Tuning an antibody Fv against a BrnT family toxin

An arginine on a loop of the target, a BrnT family toxin from Pseudomonadota, lies within reach of both chains of the starting antibody Fv. It shows the two sides of arginine chemistry: a charged tip that can pair with an acid, and a long stem that can rest against nonpolar groups.

The target sequence, possibly a single domain of the protein: MKDEANKAKHGLPLDLGSEVFDGPFIEEQDDRKDYGETRFVATGPVASLADRICVVVYTWRDAKRRLISFRKANDEEIARYRNSHP

The starting design: VH: EVQLVESGGGLVQPGGSLRLSCAASGFTFSVYYMNWVRQAPGKGLEWVGEIRTEDDNYTTHYAESVKGRFTISRDDSKNSLYLQMNSLKTEDTAVYYCARLVDWLDLGDNPEDKIDPWGQGTTVTVSS VL: DIVMTQTPLSLSVTPGQPASISCKSSQSLVLAFGHTGLNWVLQKPGQSPQRLIYEVSKRLSGVPDRFSGSGSGTDFTLKISRVEAEDVGVYYCMQQKKNPTFGQGTKLEIK

Predicted structure:
């Protein structure tokens, strides 16, 4: 259900986004809209995608991450990640 | 081909009601937020409101100028977006567009992420 | 609401010459990681609006590279390096930090 939505939108299954948290990542609170919850944006490599830098959006539910969306990072996002991890 | 097609515009008296429709095709409608934008004759663009997805409980947000009078809804099984307009005023006279208006978080490297469709518009005239 | 102010409101340009449009916001458009919710929209005569630029400077698919955006915070510029006849229309800046708002529009005409 959520994997199918994310595949339709970004061409990737949502659950693959959990791999961002298996390595070094940067993150910031997502404040672009009122979601009724606190959301975070994390950027980091995804091992299953040959360490491609990706972006995952998530929220905390019961001390576990609930993933919301997942996509490959664009060039600016990749550069930003690499500047923080030389 | 990605398309949005509005319909339901027409002439209506002040205080009246009108319902606009927007038919979507060529993309997975149900996973995108959808928006209405209007343009009064000879004027610029004005955002009217948005409706979110099932994952966000279909929540809606409106410009202050229409809040309480307009209601946005969607039917994902029909790939359709709706605008119910009540208590219409002469200043509501405009061409009404439906649009995705994707934002930066969804605008990644996927080619479909870089398509931001608008419909052709439907004209609403509120006049005595 | 965030107010968007465009200058000039009208431009008349000889084909092949550059054009520049300024947009100022009433508050900063900076978001997470320094992302900036500033867009440029073109409405050609008799057509629906179309987005040209997102994130200040990034072109959508099919937008020629003679279009470039720049700026930060509250001050933004759209430049067309060499104006062509197909570029005529009204250009709007649009912010997406909060509920979207548009500038007044800049009408571009060919001399």
């Amino acid at each position: 259900m959520k994997d199918e939505a994310n595949k339709a939108k970004h061409g990737l299954p949502l659950d693959l986004g959990s791999e961002v948290f298996d390595g070094p990542f940067i993150e910031e609170q997502d404040d672009r809209k009122d979601y009724g919850e606190t959301r975070f944006v994390a950027t980091g490599p995804v091992a299953s995608l040959a360490d491609r830098i990706c972006v995952v959006v998530y929220t905390w539910r019961d001390a576990k991450r609930r993933l919301i969306s997942f996509r490959k990072a664009n060039d600016e996002e990749i550069a930003r990640y690499r500047n923080s991890h030389p | 081909e990605v398309q949005l097609v509005e319909s339901g515009g027409g002439l209506v008296q002040p205080g009246g009601s009108l319902r606009l429709s927007c038919a979507a095709s060529g993309f997975t409608f149900s996973v995108y937020y959808m928006n209405w934008v209007r343009q009064a004759p000879g004027k610029g663009l004005e955002w009217v409101g948005e409706i979110r997805t099932e994952d966000d409980n279909y929540t809606t947000h409106y410009a202050e100028s229409v809040k309480g009078r307009f209601t946005i809804s969607r039917d994902d099984s029909k790939n359709s977006l709706y605008l119910q307009m009540n208590s219409l005023k002469t200043e509501d006279t405009a061409v009404y567009y439906c649009a995705r208006l994707v934002d930066w978080l969804d605008l990644g490297d996927n080619p479909e992420d870089k398509i931001d469709p608008w419909g052709q518009g439907t004209t609403v005239t509120v006049s005595s | 609401d965030i107010v968007m102010t465009q200058t000039p409101l009208s431009l008349s340009v000889t084909p092949g010459q550059p054009a520049s449009i300024s947009c100022k916001s009433s508050q900063s458009l900076v978001l997470a990681f320094g992302h900036t919710g500033l867009n440029w929209v073109l409405q050609k005569p008799g057509q629906s609006p179309q987005r040209l630029i997102y994130e200040v400077s990034k072109r959508l698919s099919g937008v020629p590279d003679r279009f470039s955006g720049s700026g930060s915070g509250t001050d933004f510029t759209l430049k067309i390096s060499r104006v062509e006849a197909e570029d005529v229309g009204v250009y709007y800046c649009m912010q997406q930090k909060k509920n979207p708002t548009f500038g007044q529009g800049t009408k571009l005409e060919i001399k």

All structures and outcomes here are computed predictions, and none has been checked by experiment. Residues are numbered sequentially along each chain, not by an antibody scheme.

In simulations of the complex, the heavy-chain T28→S mutant is predicted to bind about as favorably as the starting design. This CDR-H1 threonine rests on target A8, which serine, a methyl group smaller, only grazes. A hydrogen bond from light-chain H35 to target R80 also disappears. Neither loss seems to cost much, and the starting design stays.

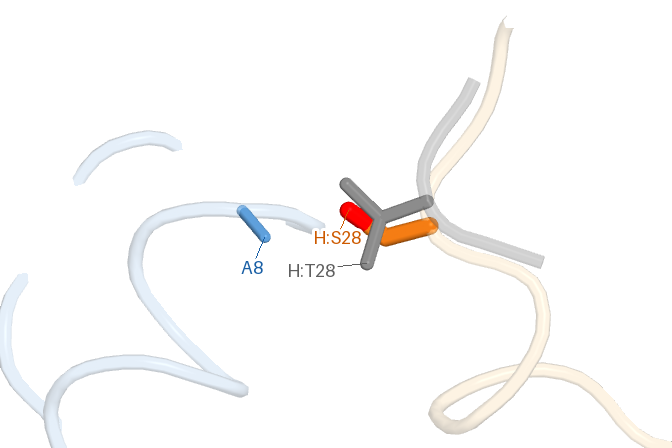
Heavy-chain T28→S beside target A8, with the old side chain in gray, the new one in orange and the target in blue. Throughout, dashed lines are the polar contacts of just the one model drawn; some don't hold up in repeat predictions, and the text doesn't count them.

For heavy-chain L107→I, the predicted change in binding is an increase. In CDR-H3, leucine brushes target N74, and isoleucine brushes both R71 and N74. Elsewhere, heavy-chain D55 meets target K2, while heavy-chain D109 leaves target N74. Isoleucine branches closer to the backbone and may steady the loop, but the contacts give no clear explanation. The mutation is carried forward.

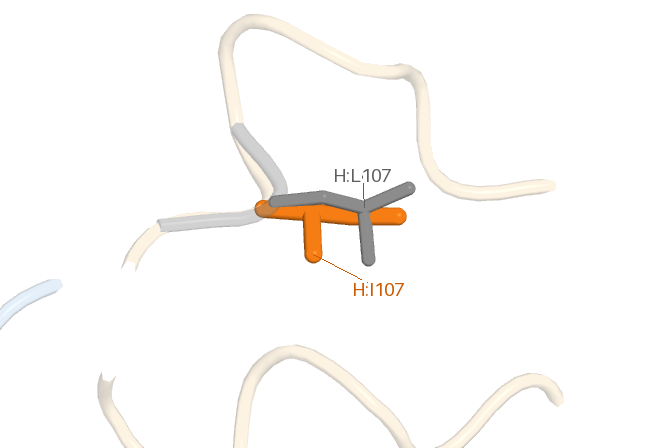
Heavy-chain L107→I, with no target residue near enough to draw.

Heavy-chain Y32→A seems to hurt modelled binding badly. The CDR-H1 tyrosine lies against target K9, on a helix, and with alanine there the complex cannot be placed reliably. The ring probably gives the lysine's long stem a surface that a methyl group cannot supply. Tyrosine stays.

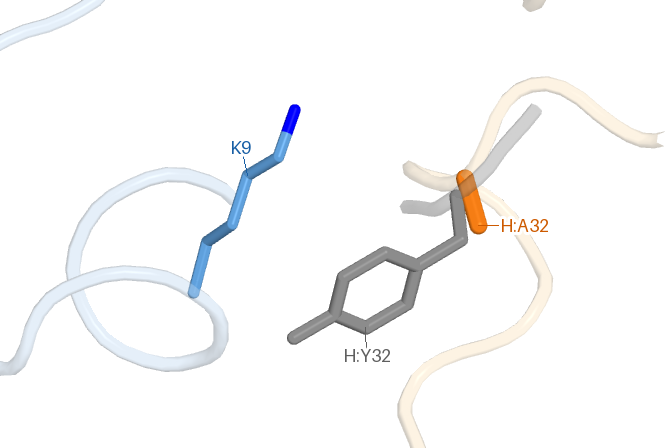
Heavy-chain Y32→A beside target K9.

The upshot for light-chain L31→A is that predicted binding is about unchanged. The CDR-L1 leucine touches target D31 and R32, whereas alanine makes no lasting contact. A residue can evidently sit at the interface and contribute little. The best design so far keeps its leucine.

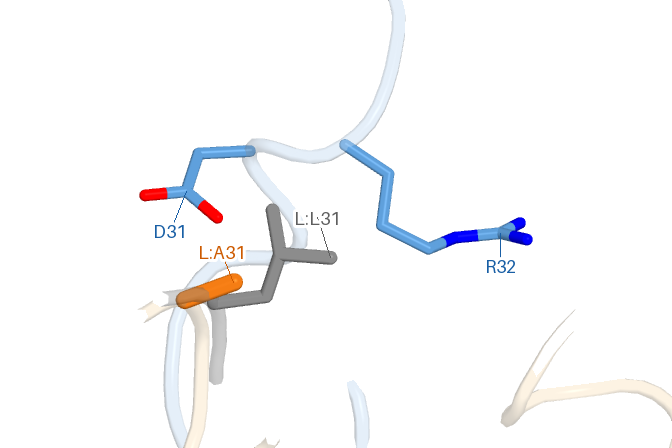
Light-chain L31→A beside target D31 and R32.

Heavy-chain V31→L points to a loss of predicted affinity. Valine in CDR-H1 fits against target A5, A8 and K9, and the leucine mutant yields no dependable bound arrangement. Small alanines let a partner come close to a helix, so there may be no room for a longer side chain. Valine is retained.

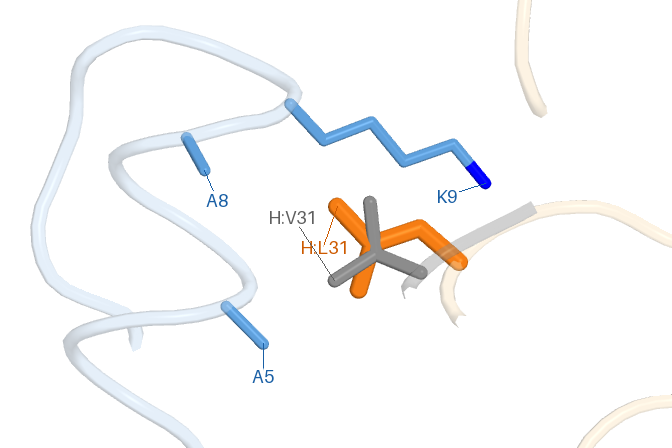
Heavy-chain V31→L beside target A5, A8 and K9.

When simulated with the target, the light-chain H35→D mutant is expected to bind less favorably than the best design so far. This CDR-L1 histidine touches target E77 and hydrogen-bonds to it. With aspartate, the model is unsure how the partners meet, plausibly because one negative charge would now face another. The mutation is dropped.

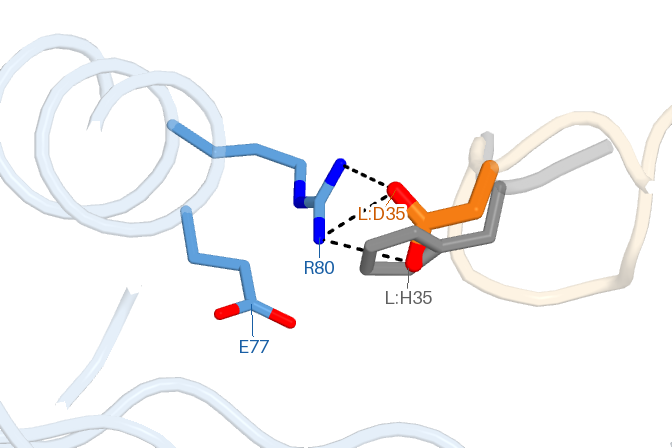
Light-chain H35→D beside target E77 and R80.

With light-chain A32→F, computed binding goes up. Alanine in CDR-L1 scarcely reaches target E28, Q29 and V41, while phenylalanine lies against E28, D30, R32 and V41. The ring likely fills spare room, covering the valine and the carbon portions of its charged neighbors. Heavy-chain D55 also gains a salt bridge to target K2, although light-chain H35 stops pressing on target E77. This mutant becomes the best design so far.

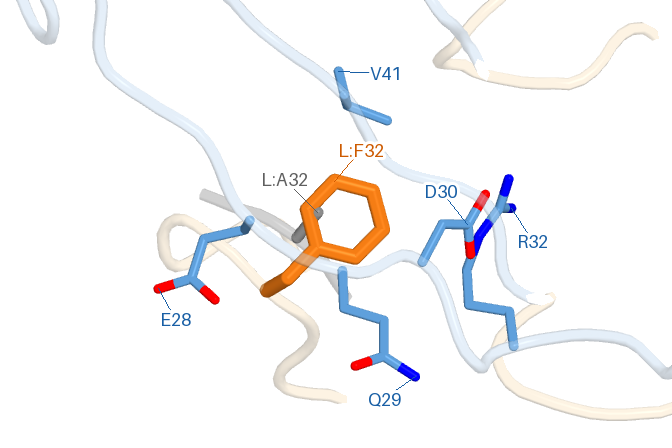
Light-chain A32→F among target E28, Q29, D30, R32 and V41.

Heavy-chain D106→Y appears to weaken modelled binding. The CDR-H3 aspartate touches target K9 and H10 and forms a salt bridge with K9. Tyrosine instead hydrogen-bonds to target R39 and leans on V57 and S69. Other contacts shift too, with heavy-chain I107 and D109 letting go of target N74 and K72, respectively. The new contacts apparently do not repay the lost charge pair and the disturbed loop, so aspartate stays.

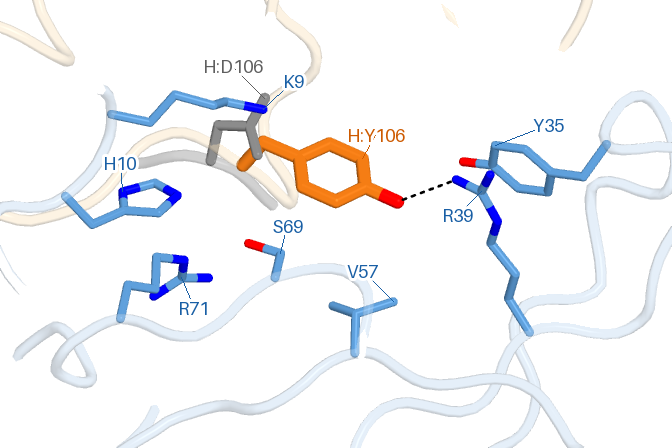
Heavy-chain D106→Y with nearby target residues, including K9, H10, R39, V57 and S69.

The verdict on light-chain F33→D is much poorer predicted binding. This CDR-L1 phenylalanine spans target I26, E27 and E28 on a strand and R80 on a helix. The mutant has no trustworthy docked structure. Aspartate removes a broad nonpolar surface and brings a negative charge toward two glutamates, and either could be responsible. Phenylalanine is kept.

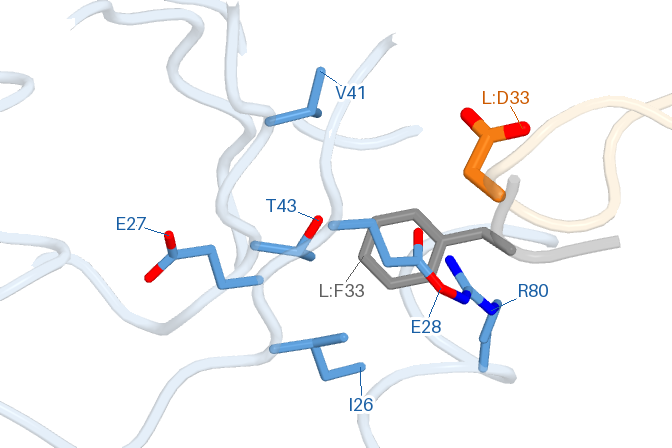
Light-chain F33→D among target I26, E27, E28, V41, T43 and R80.

Heavy-chain Y32→D signals a drop in expected affinity. Aspartate replaces the ring's packing on target K9 with a salt bridge to the same lysine. Meanwhile, heavy-chain T28 slides from target A8 to A5, and CDR-H3 loses contacts with target K72 and N74. Together with the alanine mutant, this suggests that the position needs the ring's surface, for which a complementary charge is only a partial substitute. Tyrosine again stays.

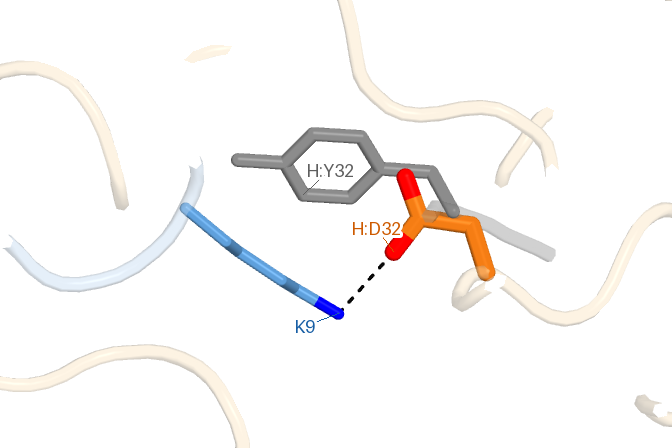
Heavy-chain Y32→D beside target K9.

In complex with the target, the light-chain N99→Y mutant is predicted to bind more favorably than the best design so far. The CDR-L3 asparagine has no persistent target contact, but the larger tyrosine reaches target K33. Laying a ring against a lysine may explain the gain, which comes even though heavy-chain V31 loses its backbone hydrogen bond to target K9 and heavy-chain D56 nears the like-charged target E37. The mutation is carried forward.

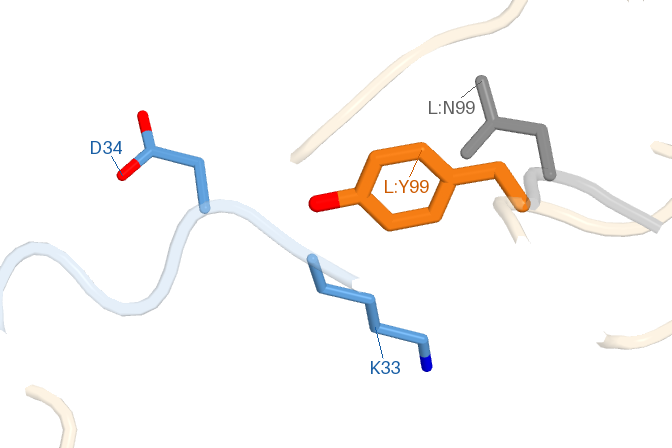
Light-chain N99→Y beside target K33 and D34.

For light-chain H35→R, the computed effect on binding is an increase. Histidine at this stage touches and hydrogen-bonds to target R80. Arginine lies along both E77 and R80 and forms a salt bridge with E77. Light-chain F33 also gains a backbone hydrogen bond to target E28, while heavy-chain L105 leaves target V57. Pairing with E77 seems to outweigh the nearby positive charges of target R71 and R80, which fits the earlier result with aspartate. Arginine is adopted.

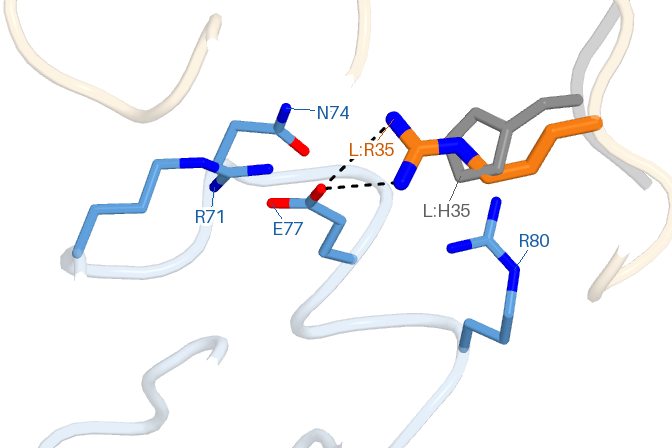
Light-chain H35→R among target R71, N74, E77 and R80.

Light-chain L60→F seems to hurt predicted binding. Neither side chain keeps a contact with the target from this CDR-L2 position, yet heavy-chain I107 and D109 lose their holds on target N74 and K72. The bulkier ring may act indirectly on CDR-H3, though the contacts do not show how. Leucine remains.

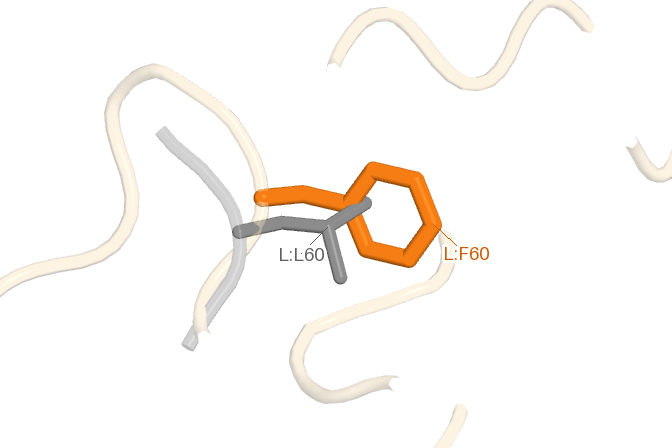
Light-chain L60→F, with no target residue near enough to draw.

The net result of heavy-chain I107→Q is far poorer modelled binding. Isoleucine makes a backbone hydrogen bond to target N74, whereas glutamine makes one to R71. Among other shifts, heavy-chain L105 moves from target V41 to R32, and heavy-chain D55 loses its salt bridge to target K2. Since isoleucine outperforms both leucine and glutamine, its nonpolar, beta-branched shape may help set the conformation of CDR-H3. It is kept.

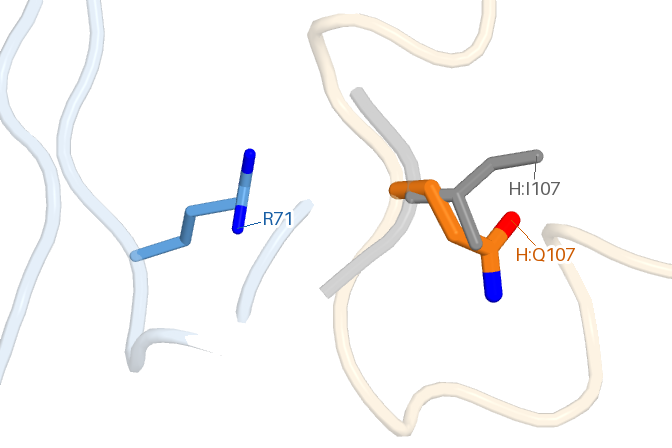
Heavy-chain I107→Q beside target R71.

Light-chain F32→Y points to a large loss of computed affinity. Both rings lie against target E28, D30 and V41, so the contacts do not explain the result. One possibility is that the added hydroxyl is crowded, or shielded from water without a good partner. Phenylalanine stays.

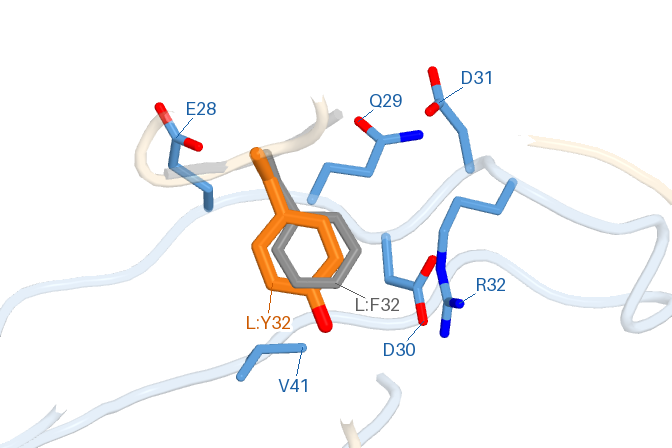
Light-chain F32→Y among target E28, Q29, D30, D31, R32 and V41.

In simulation, the heavy-chain D103→T mutant is predicted to bind far less favorably than the best design so far. The CDR-H3 aspartate forms a salt bridge with target R32, the loop arginine that both chains reach, and neutral threonine only skims it. Heavy-chain D55 also loses its salt bridge to target K2, and light-chain R35 its packing on target R80. The missing charge pair at R32 is the likeliest cause, and the mutation is dropped.

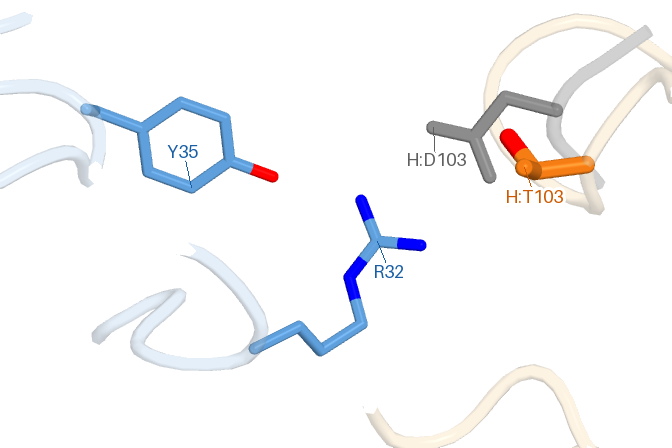
Heavy-chain D103→T beside target R32 and Y35.

The best design overall combines heavy-chain L107→I with light-chain A32→F, H35→R and N99→Y. It is predicted to bind far better than the starting design, and its interface is modelled with confidence.

The final design: VH: EVQLVESGGGLVQPGGSLRLSCAASGFTFSVYYMNWVRQAPGKGLEWVGEIRTEDDNYTTHYAESVKGRFTISRDDSKNSLYLQMNSLKTEDTAVYYCARLVDWLDIGDNPEDKIDPWGQGTTVTVSS VL: DIVMTQTPLSLSVTPGQPASISCKSSQSLVLFFGRTGLNWVLQKPGQSPQRLIYEVSKRLSGVPDRFSGSGSGTDFTLKISRVEAEDVGVYYCMQQKKYPTFGQGTKLEIK

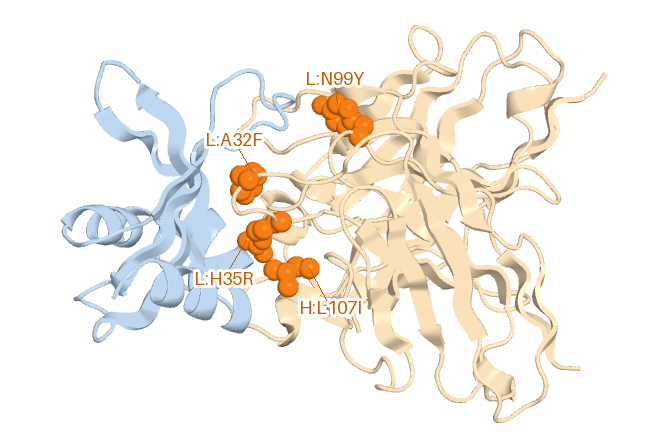
The whole final complex, with the target in pale blue, the binder in pale orange and the side chains that differ from the start as orange spheres.

Against this target, the predictions favor a binder that combines specific charge pairs with well-fitted rings. On the heavy chain, they favor acids at 103 and 106, facing target R32 and K9, along with tyrosine at 32 against K9, a compact valine at 31 and isoleucine at 107. Heavy-chain D55, D56 and D109 form further salt bridges, although no mutant tests them. On the light chain, the predictions favor phenylalanines at 32 and 33 over the patch around target E28 and V41, and arginine at 35 beside target E77. Tyrosine is also preferred at light-chain 99, though its contact with target K33 does not persist in the final model. Heavy-chain 28 and light-chain 31 tolerate smaller side chains.

The predictions disfavor acids at light-chain 33 and 35, a hydroxyl on the light-chain 32 ring, extra bulk at heavy-chain 31 or light-chain 60, and glutamine at heavy-chain 107. They also argue against giving up the heavy-chain 32 ring or the charges at heavy-chain 103 and 106, even when the replacement makes new contacts of its own.